User: This site poses a mixed chemical problem. The target offers oily and aromatic side chains on its strands, but beside them lie prolines, charged residues of both signs, and exposed backbone that wants hydrogen-bond partners. A binder has to cover the grease without leaving the polar groups unsatisfied. The target is a glyoxalase-like domain-containing protein from Actinomycetota, and the starting binder is a nanobody.
Target sequence: MDASQITLGSINIEAADPSALSKFWAGVTGGTPSPNDDSVYLPPAGPGGFAMFFQPLTGPRPTRLTIHLDLTVPWQTRSREVDRLISIGATKQWDVLDEHPHVQWTTLADPEGNLFCVAEHPPSS
Starting nanobody: QVQLVETGGGLVQAGGSLRLSCATSGFILSKSNSGWYRQAPGKERELVASIVGTGITSYADSVKGRFTISRDNAKNTISLEMNSLKPDDTAVYYCNIFELSRPGKENWGQGTQVTVSS
Residues are counted sequentially along each chain, not by an antibody scheme. The structures and binding effects we discuss are all computed; none is a laboratory finding. First, S50 in the binder's CDR2. If S50->F were made, would predicted binding to the target suffer?

Reply: Yes, predicted binding would suffer badly, so the starting design stays the current lead. The S50 side chain hydrogen-bonds to the backbone of the target's R61. With F50 the model settles on no reliable placement, so no new contacts can be read. A likely reason is that phenylalanine is much larger and its ring cannot make that hydrogen bond.

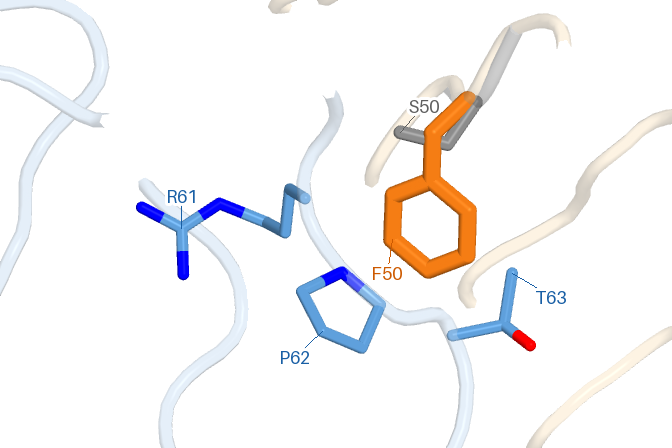
The S50->F swap laid onto the earlier design's pose, with the old side chain gray, the new one orange and target residues R61, P62 and T63 blue. In every panel, a dashed line is a polar contact in that particular model; only those that persist from model to model count as bonds in the text.

User: Staying in CDR2, would the S58->V design be expected to bind less well than the current lead?

Reply: Yes, far less well by prediction, and the lead is unchanged. S58 rests against the target's P60, and its side chain hydrogen-bonds to the R61 backbone. V58 gives no dependable pose. Valine is only modestly larger but has no polar group, so the lost hydrogen bond is the probable culprit.

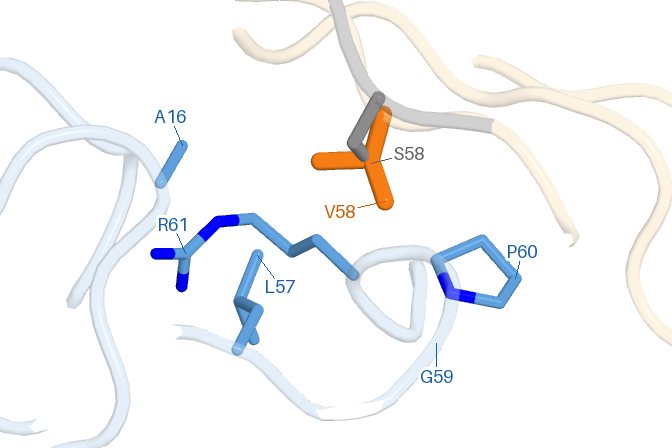
The S58->V swap laid onto the earlier design's pose, with target residues A16, L57, G59, P60 and R61.

User: Now a pair, G35->Y/S58->W, in CDR1 and CDR2. Does it lose or gain predicted affinity relative to the current lead?

Reply: It loses a great deal of predicted affinity, and the lead stands. G35 only grazes the target's T63, while S58 has the P60 and R61 contacts just described. Neither new residue can be placed with confidence. Both swaps put a large aromatic where a small residue sat, which may crowd the interface, but the pair cannot show which one does the harm.

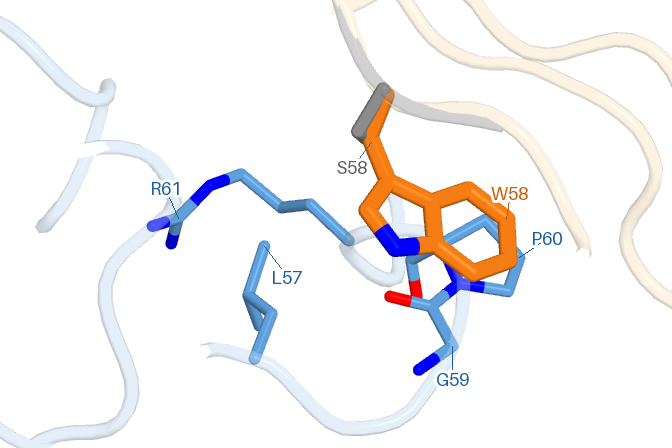
The S58->W swap laid onto the earlier design's pose, with target residues L57, G59, P60 and R61.

User: If N33->V were made in CDR1, would predicted binding suffer?

Reply: Yes, it would suffer severely in the model, and the lead is kept. The N33 side chain hydrogen-bonds to the backbone of the target's T63 and lies against that residue. The model finds no trustworthy position for V33. Valine cannot replace the amide's hydrogen bond, which probably matters here.

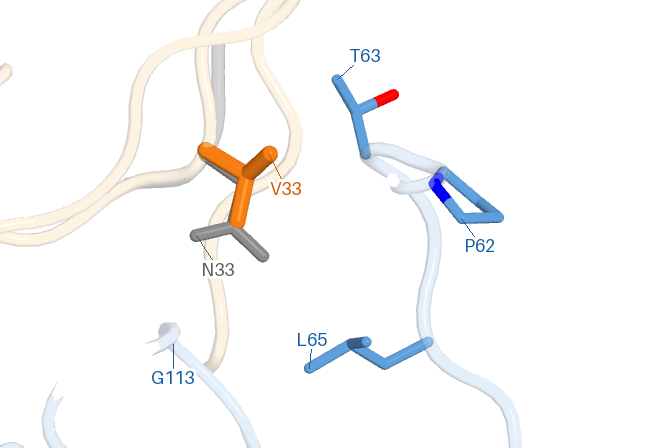
The N33->V swap laid onto the earlier design's pose, with target residues P62, T63, L65 and G113.

User: Would the V52->N/I56->V design, with both swaps in CDR2, be predicted to bind less well than the current lead?

Reply: No, about as well by prediction, which is not enough to replace the lead. V52 and I56 both lean on the target's E112. N52 instead hydrogen-bonds to the E112 backbone through its side chain, and V56 keeps its packing. Elsewhere, K31 no longer packs on Q93, and T54 loses its contacts with P111. The new polar contact may offset those losses.

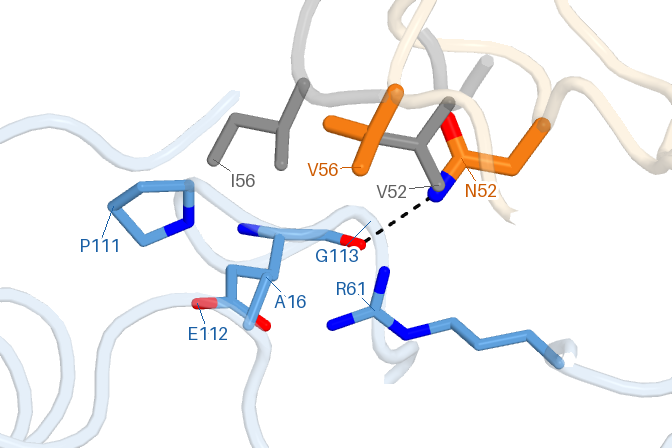
The V52->N/I56->V swaps, with target residues A16, R61, P111, E112 and G113.

User: Take S58->R/F98->L, in CDR2 and CDR3. Is predicted affinity lost or gained against the current lead?

Reply: Lost, and heavily, according to the model; the lead does not change. S58 touches P60 and bonds to the R61 backbone, while F98 covers the target's T63, R64 and L65. Neither replacement has a pose worth interpreting. Bringing a long, positive arginine near the target's own R61 could be unfavorable, but the leucine changed too, so the blame cannot be assigned.

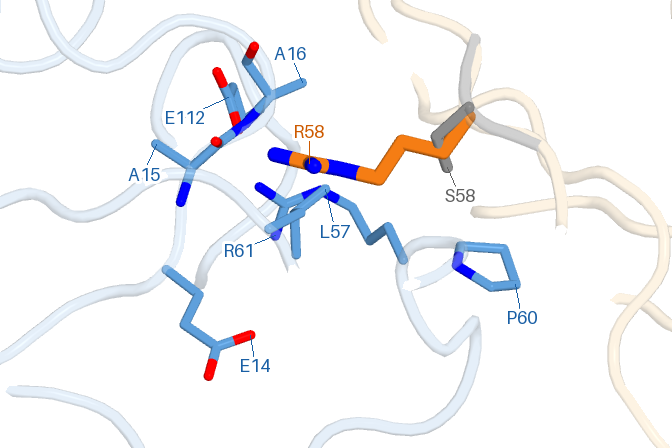
The S58->R swap laid onto the earlier design's pose, with target residues E14, A15, A16, L57, P60, R61 and E112.

User: If S58->D/L100->R were made, again in CDR2 and CDR3, would predicted binding suffer?

Reply: No, it is predicted to hold steady, and the lead remains. D58 keeps a side-chain hydrogen bond to the R61 backbone and packs on L57 and R61 rather than P60. L100 had packed on L65 and L115; R100 keeps the backbone hydrogen bond to Q93, adds a side-chain one, and lies along Q93, A109, G113 and L115. N33 and T54 gain hydrogen bonds to the backbones of G113 and P111, while Y37 loses its bond to T63 and A60 its packing on P60. Gains and losses seem to balance.

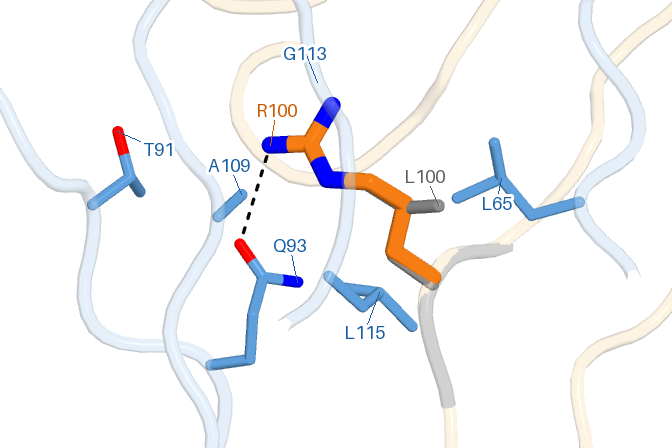
The L100->R swap, with target residues L65, T91, Q93, A109, G113 and L115.

User: Would the T54->S design, a CDR2 change, be expected to bind less well than the current lead?

Reply: No, about equally well by prediction, so the lead stays. The T54 side chain hydrogen-bonds to the backbone of the target's P111 and packs on it, and S54 does both as well. N33 also picks up a hydrogen bond to the G113 backbone. Serine retains threonine's hydroxyl, which fits the steady result.

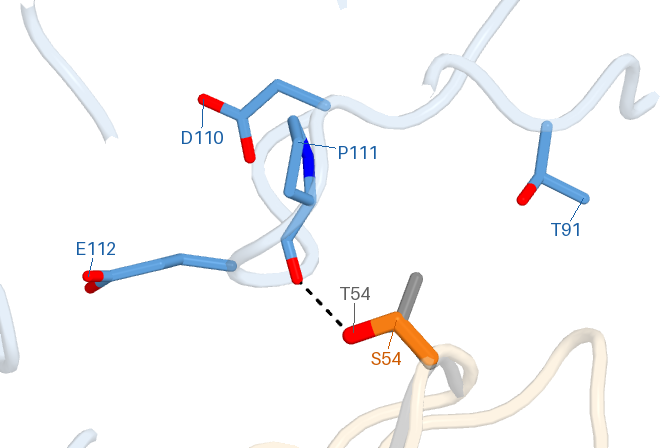
The T54->S swap, with target residues T91, D110, P111 and E112.

User: Next is G35->L/N96->Y, in CDR1 and CDR3. Does predicted affinity fall or rise against the current lead?

Reply: It falls sharply, and the lead holds its place. G35 has only slight contact with T63, while N96 hydrogen-bonds to that same target residue. The model offers no firm pose for either L35 or Y96. Both are much bulkier than what they replace, so crowding near T63 is plausible, though the two effects cannot be separated.

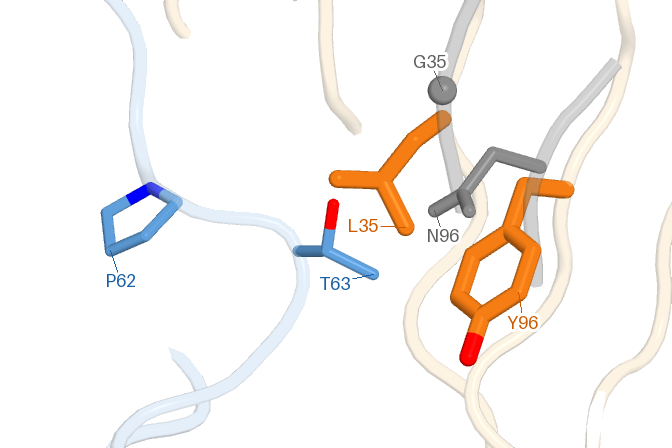
The G35->L/N96->Y swaps, with target residues P62 and T63.

User: If Y59->E/F98->Y were made, in CDR2 and CDR3, would predicted binding suffer?

Reply: No, predicted binding would actually improve, and this pair becomes the current lead. Y59 sits at the edge, near G59 and P60 of the target, and E59 has only a faint contact with P60. Y98 still packs on T63 and R64 but gives up L65. These contacts don't explain the gain, and nothing here separates the two swaps.

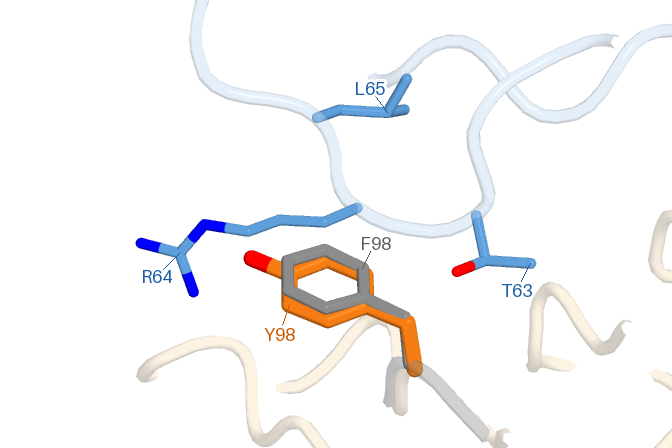
The F98->Y swap, with target residues T63, R64 and L65.

User: From that lead, would I56->P/Y98->F be predicted to bind less well?

Reply: Yes, less well, so E59 and Y98 stay in the lead. I56 now lies only loosely by A16, P111 and E112, and P56 packs on E112. F98 covers T63 and R64 just as Y98 did. V52 even gains packing on R61, and S58 on P60. The contacts look no poorer, so they leave the predicted loss unexplained.

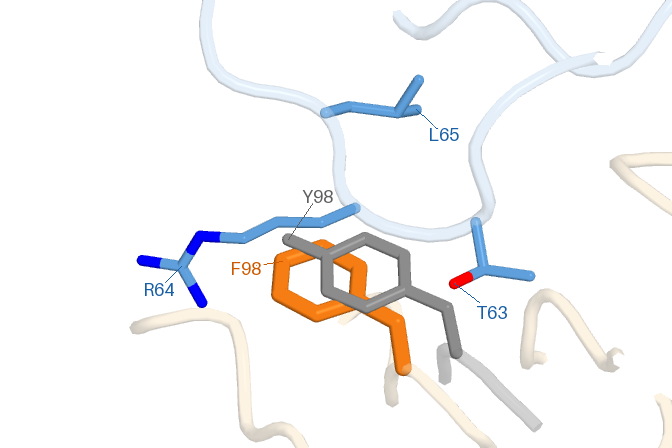
The Y98->F swap, with target residues T63, R64 and L65.

User: Now S58->T/Y98->D, in CDR2 and CDR3. Is predicted affinity lost or gained relative to the current lead?

Reply: Gained, by prediction, and T58 and D98 are carried forward. T58 keeps the side-chain hydrogen bond to the R61 backbone and adds packing on L57, P60 and R61. D98 gives up T63 but stays against R64, where its negative charge should suit the arginine's positive one. K31 also packs on T91, and V52 on R61. The credit belongs to the pair, since neither swap is tested alone.

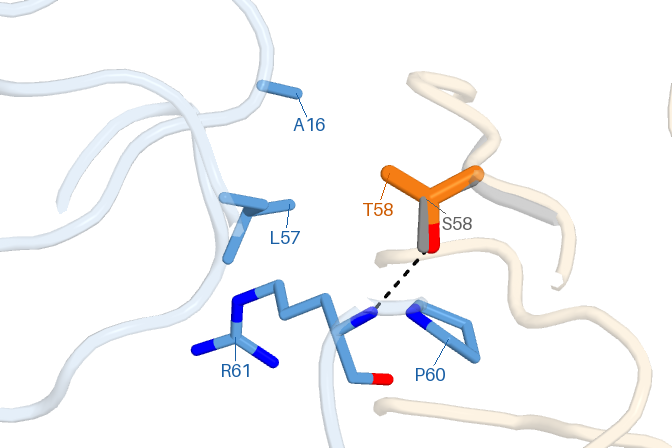
The S58->T swap, with target residues A16, L57, P60 and R61.

User: If L100->W were made in CDR3, would predicted binding suffer?

Reply: Yes, very markedly in the model, and the lead is unchanged. L100 packs on the target's L115, and its backbone hydrogen-bonds to Q93. W100 has no position the model can support. Tryptophan is also oily, so its broad, rigid ring system is the likelier problem.

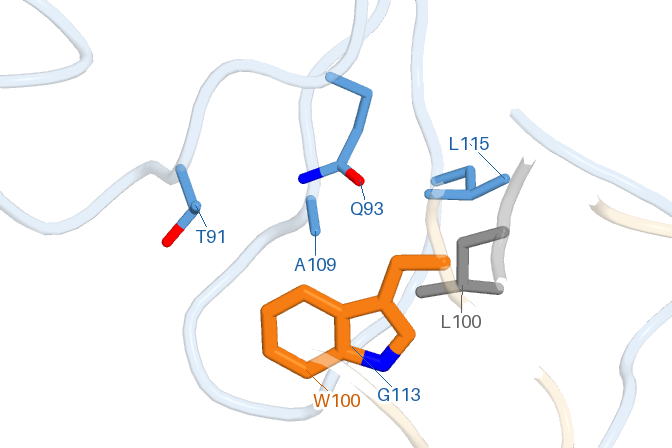
The L100->W swap, with target residues T91, Q93, A109, G113 and L115.

User: Would the S34->D/G35->N design, with two neighbors in CDR1 changed, be expected to bind less well than the current lead?

Reply: Yes, much less well by prediction, so both original residues stay. S34 and G35 each make only marginal contact with T63. Neither D34 nor N35 can be located reliably. Both swaps add size and one adds charge, which this spot may not accommodate, but the pair does not reveal which matters.

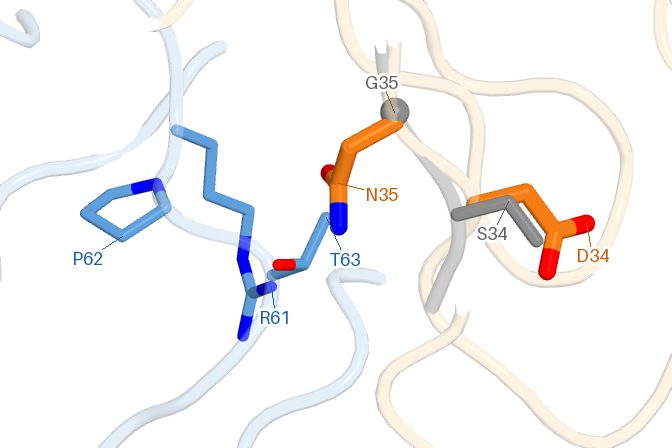
The S34->D/G35->N swaps laid onto the earlier design's pose, with target residues R61, P62 and T63.

User: What about R102->V in CDR3: does predicted affinity drop or rise against the current lead?

Reply: It drops, and R102 is retained. In the lead, R102 packs on W94 and V96 and forms a salt bridge with the target's E99. V102 keeps only the W94 packing, although D98 gains contact with T63. Losing the positive charge opposite E99 probably accounts for the decline.

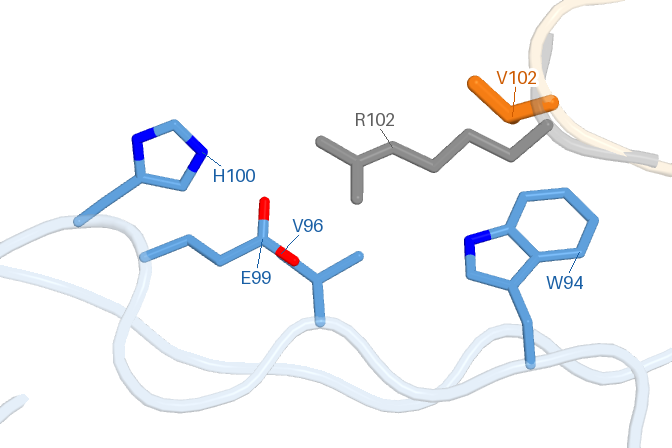
The R102->V swap, with target residues W94, V96, E99 and H100.

User: If I28->T were made in CDR1, would predicted binding suffer?

Reply: No, it is predicted to improve, and T28 joins the lead. Neither I28 nor T28 has a steady contact with the target, so the interface offers no explanation. Threonine is more polar than isoleucine, which may suit an exposed position, but that is only a guess.

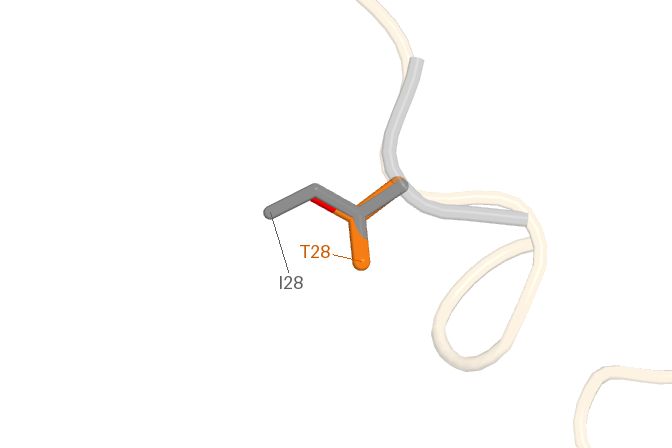
The I28->T swap, with no target residue close enough to be drawn.

User: Would the E106->K design, a CDR3 change, be predicted to bind less well than the current lead?

Reply: Yes, less well, and E106 stays. E106 packs on the target's R64. K106 hydrogen-bonds to T63 instead, while Y37 and N96 both lose their own hydrogen bonds to T63. Replacing a negative charge with a positive one beside R64 is a reasonable explanation.

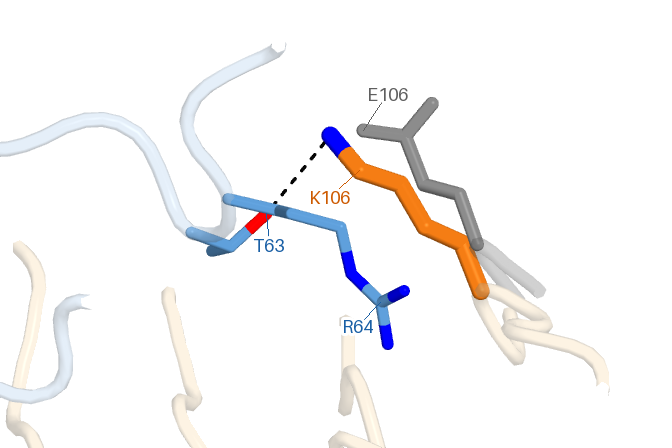
The E106->K swap, with target residues T63 and R64.

User: Which design is best overall, and what does this target want from a binder?

Reply: The best is the current lead, which carries I28->T, S58->T, Y59->E and F98->D relative to the start. It is predicted to bind far better than the starting design, though the model is only moderately confident in its interface.
Final nanobody: QVQLVETGGGLVQAGGSLRLSCATSGFTLSKSNSGWYRQAPGKERELVASIVGTGITTEADSVKGRFTISRDNAKNTISLEMNSLKPDDTAVYYCNIDELSRPGKENWGQGTQVTVSS

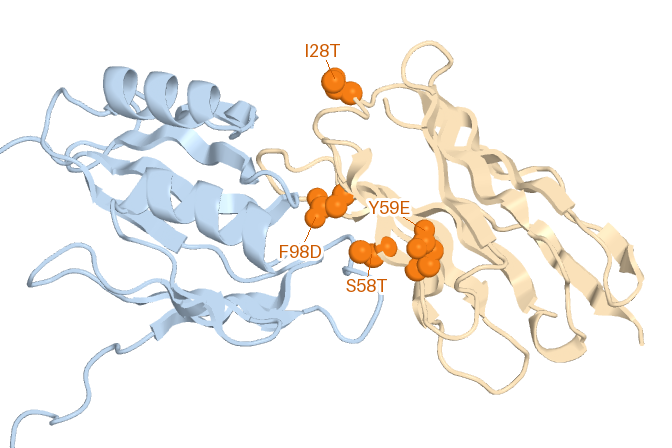
The whole final complex, with the target pale blue, the binder pale orange and the side chains that differ from the start shown as orange spheres.

The predictions favor compact, hydrogen-bonding side chains along R61 to T63. S50 and N33 each reach target backbone, and the one replacement tried at each, larger or nonpolar, is strongly disfavored. Position 58 wants a short side chain that can bond to the R61 backbone: threonine and aspartate keep that bond, though each was tried with a partner, while valine fails alone. At position 54, either threonine or serine serves P111.

In CDR3, charge should be matched. R102 faces E99, E106 lies against R64, and D98 also suits R64, though its gain is shared with T58. L100 covers L115 while its backbone holds Q93; arginine is tolerated there alongside D58, but tryptophan is not.

What the predictions advise against is bulk at 50 and 100, loss of the polar group at 33 or 58, and reversed charge at 106. Larger residues at G35 also look risky, although every test there included a second swap. The benefits linked to E59 and T28 have no clear basis in the contacts, so they are weaker guides for a new design.